# Maturing a Minibinder Against Ribosomal RNA Large Subunit Methyltransferase H

One tryptophan stands out at this site: a broad, flat, greasy side chain in a target loop, with a proline right after it. It belongs to ribosomal RNA large subunit methyltransferase H from Alphaproteobacteria, an enzyme that methylates ribosomal RNA. The binder is a 72-residue minibinder built mainly from helices. All structures and binding outcomes here are computed from structural models; none has been measured.

Target sequence: MRITIIAVGRRKKGPEQALFDQYKGRLPWPLDLKLVEEKKPLSGDALKAREAELLTAALPDGATVIAMDERGRSLASPDFAERLGAWRDDGVRDLAFLIGGADGLAEEARARADFMLSLGKQTWPHQLVPALLAEQLYRGHAILTGHPYHRV

Starting binder sequence: GLSKKEKKEYEKAIKILKKKAERLKEKGPANDMFAETGLTFALDAPAMSDEEGKEFLKLLEAIIKSMEKALQ

Predicted complex (target, then binder):
Amino acid sequence: MRITIIAVGRRKKGPEQALFDQYKGRLPWPLDLKLVEEKKPLSGDALKAREAELLTAALPDGATVIAMDERGRSLASPDFAERLGAWRDDGVRDLAFLIGGADGLAEEARARADFMLSLGKQTWPHQLVPALLAEQLYRGHAILTGHPYHRV
Amino acid sequence: GLSKKEKKEYEKAIKILKKKAERLKEKGPANDMFAETGLTFALDAPAMSDEEGKEFLKLLEAIIKSMEKALQ
Repeated sequence: MRITIIAVGRRKKGPEQALFDQYKGRLPWPLDLKLVEEKKPLSGDALKAREAELLTAALPDGATVIAMDERGRSLASPDFAERLGAWRDDGVRDLAFLIGGADGLAEEARARADFMLSLGKQTWPHQLVPALLAEQLYRGHAILTGHPYHRV
Repeated sequence: GLSKKEKKEYEKAIKILKKKAERLKEKGPANDMFAETGLTFALDAPAMSDEEGKEFLKLLEAIIKSMEKALQ
């Protein structure tokens, strides 16, 4: 199973990237971060719609798509691990996470998603979300394998 | 610089991350009840090992510092 995170944003060196890279290196699954950005000075719904087009165009063919959205399901770590295990066991080849810009995902991107996932009730700065997700993916792996990173 | 909305998001995130970092420090390095920790705002935060907890705390503190600098 290959995992791709597709996020609106610009690549930036810093501790957020370091945290992402550390968890990426520990995963048994290939994990890639693809960044997309509309460079035209759009705003509001026009910007969201264009960002959804860029995100969707970057999807691997036939991917199972998870939208990161605060209206999505809030899962405890064992429940998230169970879903990861199910996707792996069902033969999913490509698992893709979509992360919108500051104003969130347009409906077109949400409608493409096979699942909607929330990282909680509060909004996070969008540049942190890939690192937080990488940590949660590693925690899911730790649960599936009985690794002591996640103790029950 | 950061927009007004982005500053509010940063301030909220810093508060949450600092609280998590302090909880990790108070429990001590991996001797005890790290079972409750992690960046869990929607996800459960069970225990981490001593080595993984220390490394996570180091990066968490670096992220907090970077965000505080961005607010200046």

The tryptophan is target Trp124. Around it lie greasy target residues such as Leu19, Pro125 and Leu128, and polar or charged ones such as Glu16, Gln127, Arg139 and Arg151. In the starting model, binder helix 1 lies against Trp124 and Pro125, while binder helix 3 covers Pro15, Leu19 and Gln22. Each mutant below is compared with the best design so far, called the reference.

## Lys12Ala and Leu59Ile

If Lys12Ala and Leu59Ile are tested together, the mutant should come out ahead of the reference. Lys12, on binder helix 1, has no lasting target contact, and Ala12 only grazes Gln122. On helix 3, Leu59 lies against Leu19 and Gln22; Ile59 keeps both and adds Pro15 and Ala18. The binder also shifts, bringing Glu9 against Pro125 but costing Glu52 its H-bond to Tyr138. The wider greasy contact of Ile59 may help, though the two mutations are not separated. This mutant becomes the reference.

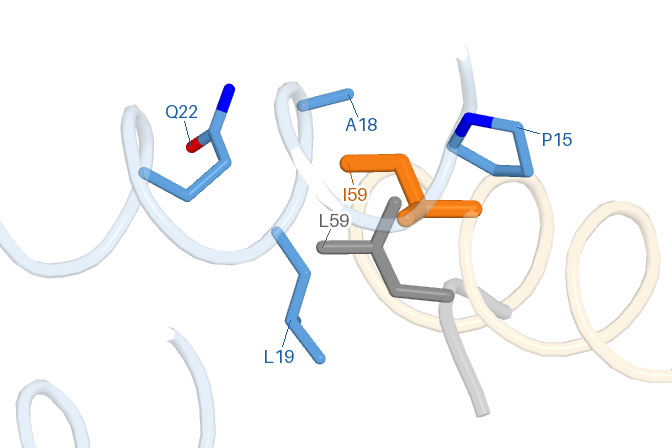
Leu59Ile, with the old side chain in gray, the new one in orange and target residues Pro15, Ala18, Leu19 and Gln22 in blue. Here and below, any dashes link polar atoms that lie close in one sampled model; some don't hold up in repeat predictions, and the text doesn't count them.

## Tyr10Leu and Ile16Arg

The Tyr10Leu and Ile16Arg variant binds the target worse, probably. Both positions are on binder helix 1. Tyr10 packs on Pro125 and H-bonds to Gln127; Leu10 merely brushes Pro125. Ile16 packs on Gln122 and Trp124, and Arg16 keeps those contacts while adding H-bonds to Gln122 and to the backbone of Thr123. Since Arg16 gains contacts, the loss of Tyr10's polar group is the likelier cost, but the pair is not tested apart. The reference stays.

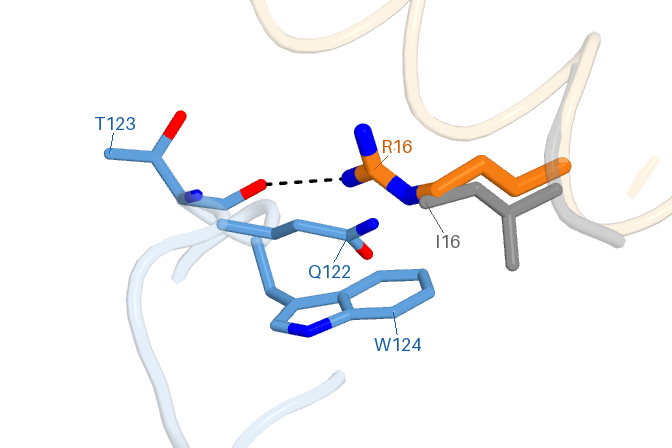
Ile16Arg, with target residues Gln122, Thr123 and Trp124.

## Phe41Leu and Ile63Glu

The combination of Phe41Leu and Ile63Glu compromises affinity for the target, according to the prediction. In the reference, Phe41, in a binder loop, packs on Leu19, Trp124 and Leu132, while Ile63, on helix 3, packs on Pro15, Leu19 and Leu128. The model places the mutant too uncertainly for its new contacts to be read. A plausible reason is that Glu63 puts a charge where the neighbors are greasy; the smaller Leu41 may also contribute. The reference is unchanged.

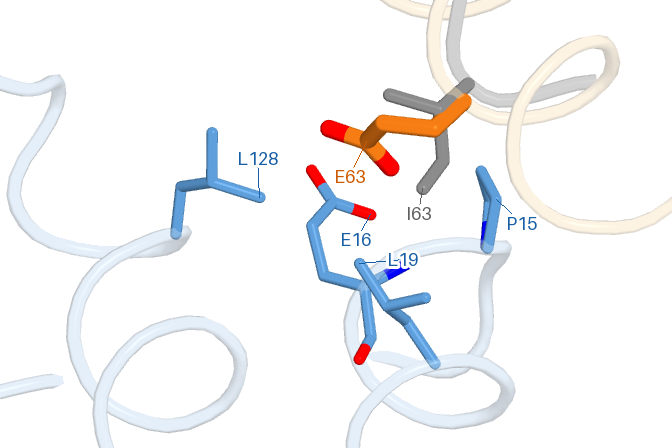
Ile63Glu, with target residues Pro15, Glu16, Leu19 and Leu128.

## Leu17Phe

From what the model says, Leu17Phe likely enhances binding. Leu17, on helix 1, only skims Leu128, whereas Phe17 packs on both Leu19 and Leu128. Glu9 also comes to rest on Trp124. There are losses: Glu55 drops its H-bond to Gln22, Ile59 leaves Pro15, and Met67 leaves Pro125. With a single mutation, the predicted gain belongs to Phe17, probably because its larger aromatic ring covers more of the greasy surface. It is carried forward.

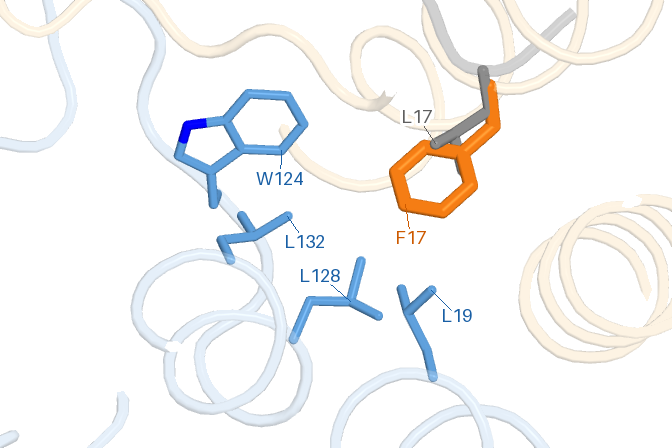
Leu17Phe, with target residues Leu19, Trp124, Leu128 and Leu132.

## Phe17Leu, Leu39Gln and Asp44Glu

The variant with Phe17Leu, Leu39Gln and Asp44Glu behaves in the model as a compromised binder. Leu17 again only skims Leu128. Loop residue Leu39 packs on Phe80, Leu117, Leu119 and Gln136, and its backbone H-bonds to that of Leu75. Gln39 instead H-bonds to the backbone of Leu119 and packs on Trp124. Asp44 lightly touches Tyr149; Glu44 packs on His150, and its backbone H-bonds to Arg139. The binder shifts as well. Losing greasy cover at positions 17 and 39 may explain the result, without saying which matters more. The reference holds.

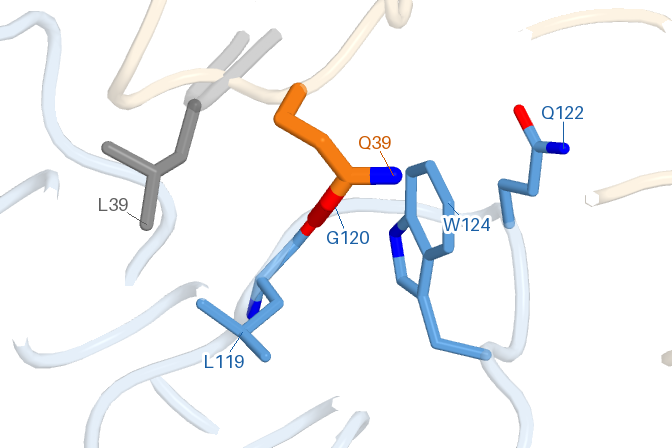
Leu39Gln, with the old binder laid onto the new pose and target residues Leu119, Gly120, Gln122 and Trp124.

## Gly38Pro, Phe56Met and Ile63Leu

Relative to the reference, Gly38Pro, Phe56Met and Ile63Leu together weaken the predicted association with the target. Gly38, in a loop, lightly touches the stretch from Ser74 to Ser77; Pro38 packs on Ser74. On helix 3, Met56 keeps Phe56's contacts with Leu19, Gln22 and Tyr23. Ile63 packs on Pro15 and Leu19, while Leu63 packs on Pro15 and Glu16. The lost contact with Leu19 could matter, but these modest changes do not settle the cause. The reference remains in place.

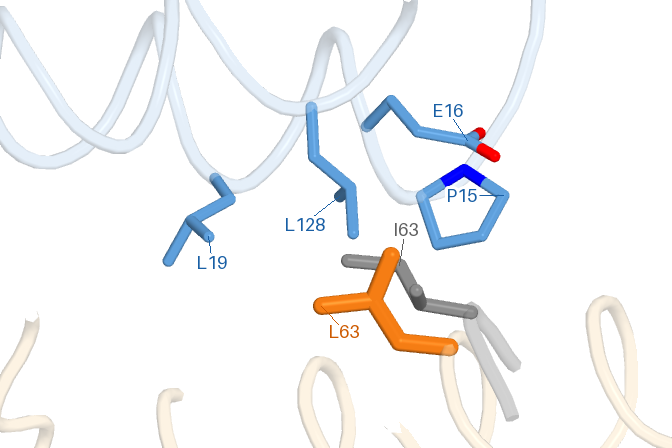
Ile63Leu, with target residues Pro15, Glu16, Leu19 and Leu128.

## Phe41Tyr and Pro46Ser

If Phe41Tyr and Pro46Ser are tested together, the mutant should come out behind the reference. Phe41 packs on Leu132 and Glu135. Tyr41 instead packs on Arg139 and His150, and its backbone H-bonds to Arg139. Pro46, in the same loop, sits near Arg26; Ser46 lies near Tyr149 and Arg151, with only light contact. Elsewhere, Leu39 comes away from Gln136 and Phe56 from Gln22. Those losses may outweigh the new loop contacts. Neither mutation is kept.

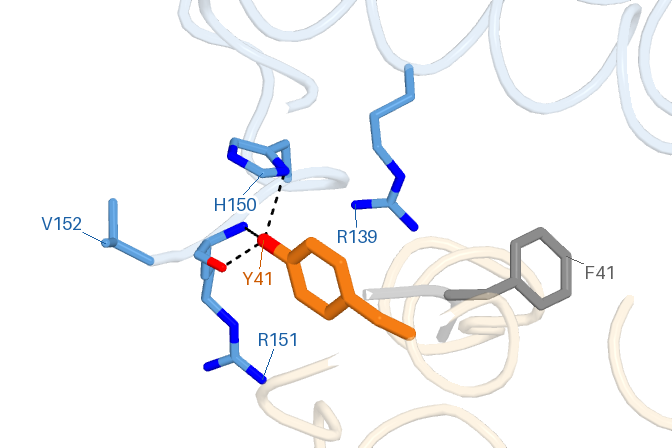
Phe41Tyr, with the old binder laid onto the new pose and target residues Arg139, His150, Arg151 and Val152.

## Ile16Tyr, Phe17Ile and Gly38Asp

The Ile16Tyr, Phe17Ile and Gly38Asp variant binds the target about equally well, probably. Tyr16 still packs on Trp124 but leaves Gln122. Ile17 touches only Leu128, and lightly, where Phe17 packs on Leu19 too. Asp38 has no lasting contact. Meanwhile, Leu43 packs on Leu132 and Met67 on Pro125, and these gains may offset the losses. The reference is not replaced.

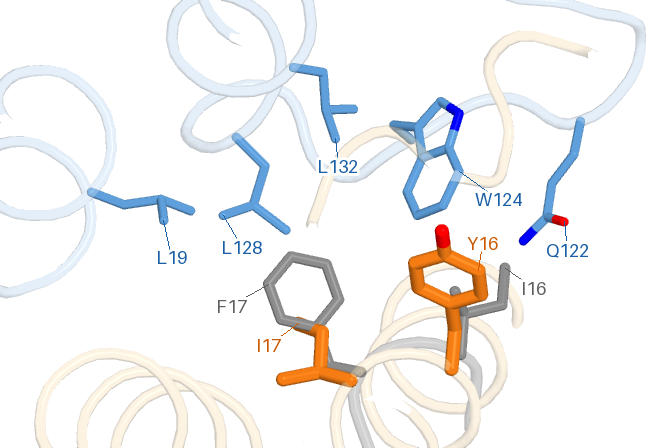
Phe17Ile and Ile16Tyr, with target residues Leu19, Gln122, Trp124, Leu128 and Leu132.

## Phe34Glu and Met67Tyr

The pairing of Phe34Glu with Met67Tyr boosts predicted affinity for the target. On helix 2, Phe34 only grazes His150 and Val152, and Glu34 has no steady contact. Near the end of helix 3, Met67 brushes Pro125 and Leu128; Tyr67 packs on Glu16 and Pro125 and H-bonds to Glu16. Ala13 loses its packing on Trp124. The visible gain lies at Tyr67, which offers both an aromatic ring and a polar group, but Glu34 cannot be ruled out as a contributor. Both mutations enter the reference.

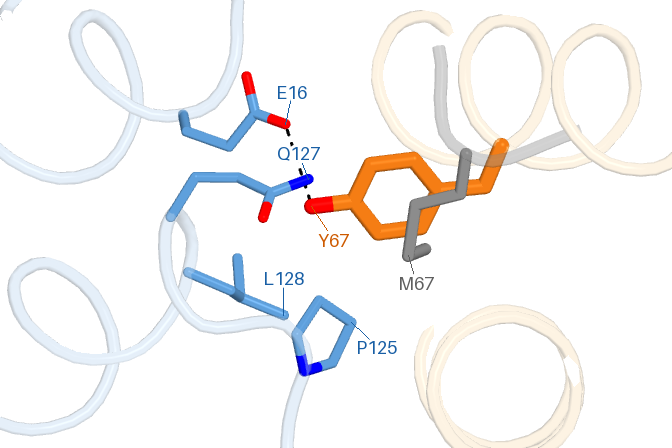
Met67Tyr, with target residues Glu16, Pro125, Gln127 and Leu128.

## Phe41Tyr, Leu43Pro and Leu60Ile

From what the model says, Phe41Tyr, Leu43Pro and Leu60Ile together likely enhance binding. The contacts do not show why. Phe41's backbone H-bonds to Arg139 in the reference, yet Tyr41 has no steady contact. Leu43 grazes Tyr149 and Pro43 does not. Position 60, on helix 3, makes no lasting contact before or after. The binder shifts, Ala12 packs on Gln122, and Lys20 ends up near the like-charged Arg139, which should not help. All three mutations carry forward.

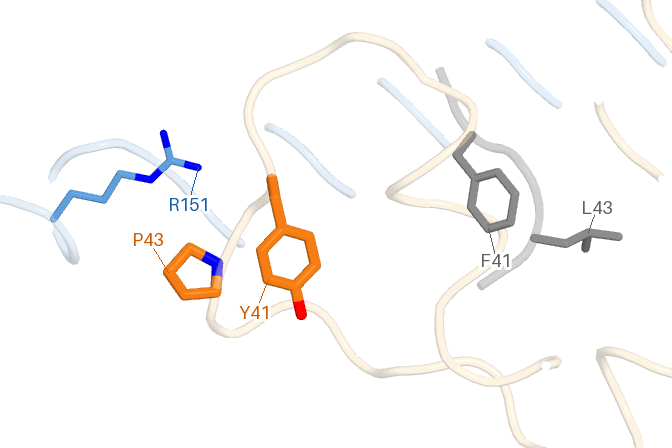
Phe41Tyr and Leu43Pro, with the old binder laid onto the new pose and target residue Arg151.

## Ala30Asn and Pro46Ser

The variant with Ala30Asn and Pro46Ser behaves in the model as a binder equivalent to the reference. Loop residue Asn30 comes near Arg139, where Ala30 has no steady contact. Pro46 grazes Tyr138, whereas Ser46 H-bonds to Arg151. As the binder shifts, Asp44 forms a salt bridge with Arg151, Leu39 packs on Gln136 and Ala47 packs on Pro148. These additions look favorable, and the contacts do not explain why they bring no net gain. The reference stays.

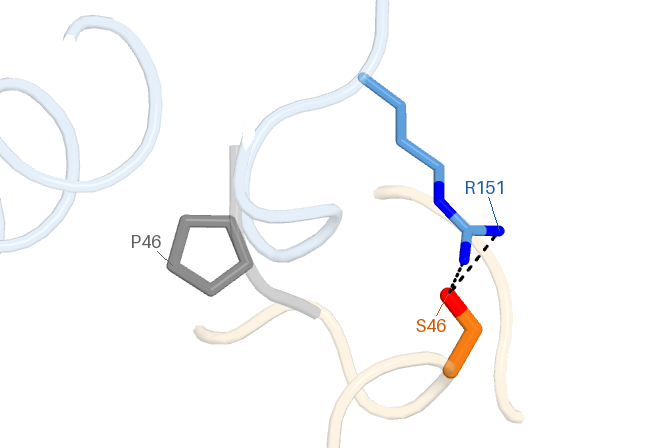
Pro46Ser, with the old binder laid onto the new pose and target residue Arg151.

## Lys20Met and Thr37Tyr

Relative to the reference, Lys20Met and Thr37Tyr together weaken the predicted association with the target. Lys20, on helix 1, forms a salt bridge with Glu135, though it also sits near Arg139; Met20 has no steady contact. On helix 2, Tyr37 only grazes Trp124. The binder shifts, and Phe17 loses Leu19 and Leu132. Losing the positive charge at position 20 is one likely cost, but the shift clouds the picture. Neither mutation is adopted.

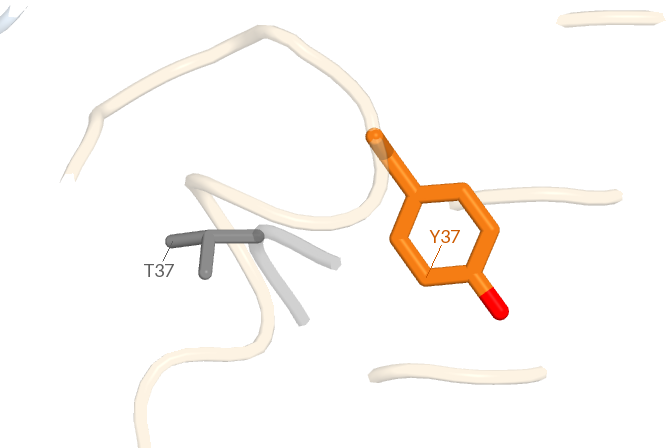
Thr37Tyr, with the old binder laid onto the new pose and no target residue close enough to be drawn.

## Arg23His, Ala30Asn and Pro46Ser

If Arg23His, Ala30Asn and Pro46Ser are tested together, the mutant should come out ahead of the reference. His23, on helix 1, makes no steady contact, and neither does Arg23. Asn30 lies near Arg151, and Ser46 packs on Tyr149. In the shifted pose, Asp32 packs on Arg151, Glu34 forms a salt bridge with Arg139, and Tyr41 H-bonds to Ser74, while Phe17 loses Leu19 and Leu132. The new acidic contacts with arginines may drive the gain. Asn30 and Ser46 without His23 only matched this same reference, so His23 seems to matter, though its contacts do not show how. The trio is carried forward.

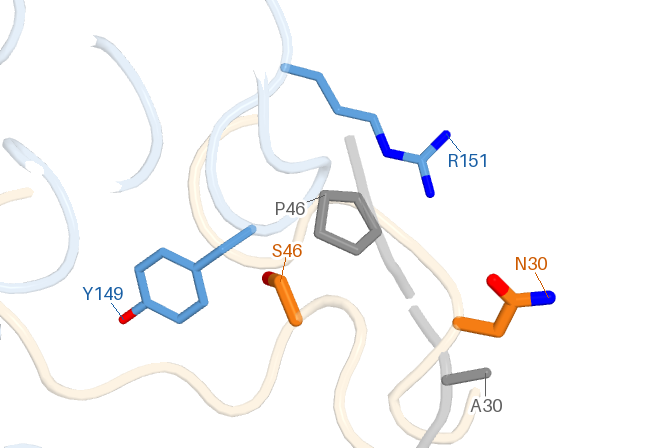
Pro46Ser and Ala30Asn, with the old binder laid onto the new pose and target residues Tyr149 and Arg151.

## Lys5Phe and Tyr41Leu

The Lys5Phe and Tyr41Leu variant binds the target worse, probably. Lys5, early in helix 1, touches Ala102 and Thr123 lightly; Phe5 packs on Thr123. Tyr41 H-bonds to Ser74 and to the backbone of Leu75, and packs on Leu119, Gly120 and Gln136. Leu41 can make no such side-chain H-bonds and packs on Trp124 instead. With the shift, Glu34 also loses its salt bridge with Arg139. The lost polar contacts plausibly account for the drop. The reference is retained.

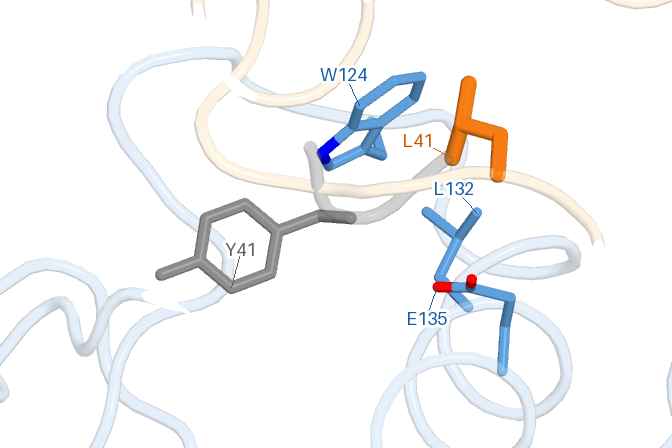
Tyr41Leu, with the old binder laid onto the new pose and target residues Trp124, Leu132 and Glu135.

## Lys20Arg and Ile60Leu

The combination of Lys20Arg and Ile60Leu boosts affinity for the target, by the model's estimate. Position 20 has no steady contact with either side chain, and Leu60 gives up Ile60's packing on Leu19. Elsewhere, Phe17 packs on Leu19 and Trp124, and Asn30's backbone H-bonds to Arg151. Against that, Tyr41 loses its H-bonds to Ser74 and the Leu75 backbone. The restored packing of Phe17 may be the main benefit, an indirect one. Both mutations join the reference.

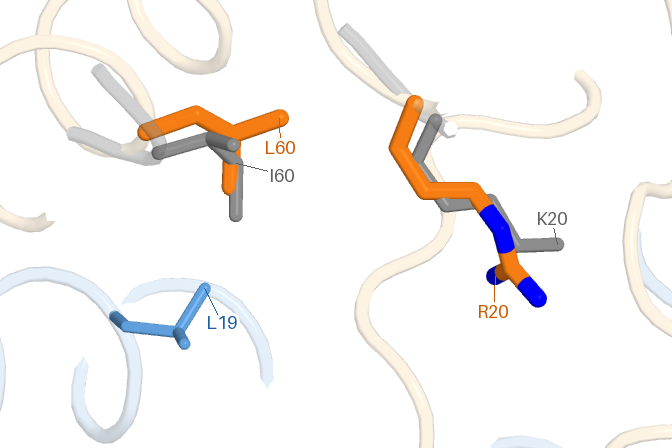
Ile60Leu and Lys20Arg, with target residue Leu19.

## Glu34Leu and Tyr67Met

From what the model says, Glu34Leu and Tyr67Met together likely diminish binding. Glu34 now forms a salt bridge with Arg139 and H-bonds to Ser77 and Gln136, despite lying near the like-charged Glu135. Leu34 only grazes Arg139 and His150. Tyr67 H-bonds to Glu16 and Gln127 and packs on both, as well as on Pro125 and Leu128; Met67 keeps only Leu128. Both replacements remove polar contacts that greasy side chains cannot make, which probably explains the loss. The reference stands.

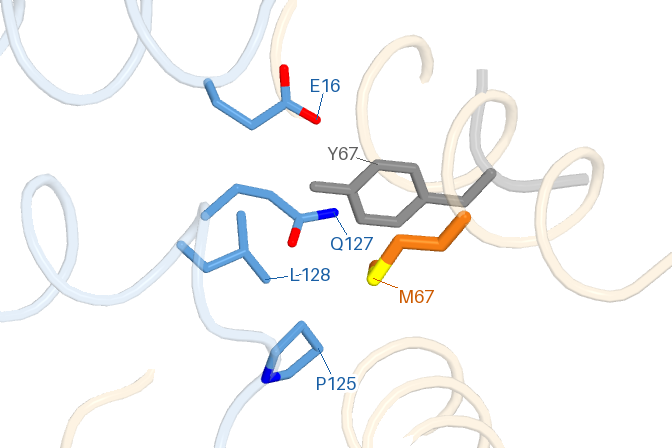
Tyr67Met, with target residues Glu16, Pro125, Gln127 and Leu128.

## The final design

The best design is therefore the one that gained Lys20Arg and Ile60Leu. It is predicted to bind far better than the starting design, and its modelled interface is confident.

Final binder sequence: GLSKKEKKEYEAAIKIFKKRAEHLKEKGPNNDMEAETGLTYAPDASAMSDEEGKEFLKILEAIIKSYEKALQ

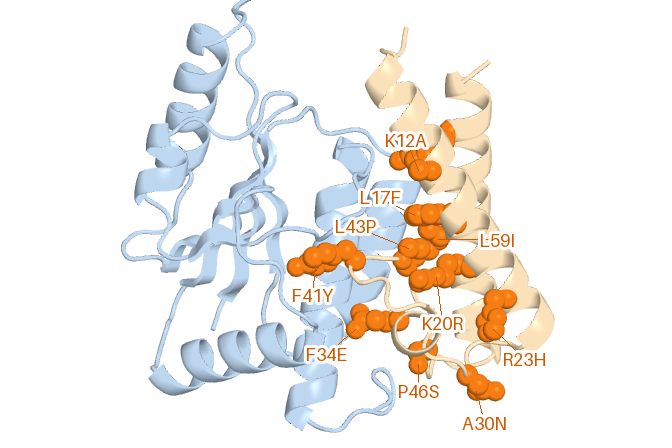
The whole final complex, with the target in pale blue, the binder in pale orange and the side chains that differ from the start as orange spheres.

## What this target wants from a binder

The predictions favor a greasy core bordered by well-placed polar groups. Position 17 carries much of that core: Phe, the one mutation here judged alone, is favored over Leu against Leu19 and Leu128, although Ile held level in a combination. Ile63 also suits this surface; Glu and Leu there both appeared in weaker mutants, always with other mutations. At position 16, Ile packs on Gln122 and Trp124, and neither Arg nor Tyr brought a predicted gain.

Around the core, tyrosine looks useful where a ring and a polar group can both find partners. Tyr10 meets Pro125 and Gln127, and Tyr67 meets Glu16, Pro125, Gln127 and Leu128. Position 41 depends more on context: Tyr fell behind in one combination and moved ahead in another, while Leu was in a weaker mutant both times.

Toward Arg139 and Arg151, the predictions favor acidic side chains, notably Asp32, Glu34 and Asp44. Position 20 seems to prefer a positive charge to Met, though its contacts vary. Ser46 was behind, level or ahead depending on its partners, so it is no gain by itself.

The things to avoid, as far as the predictions go, are a charge buried against Pro15, Leu19 and Leu128, and greasy replacements for Glu34 and Tyr67. Most of these mutations were tried in company, so each lesson is best treated as a hypothesis to test singly.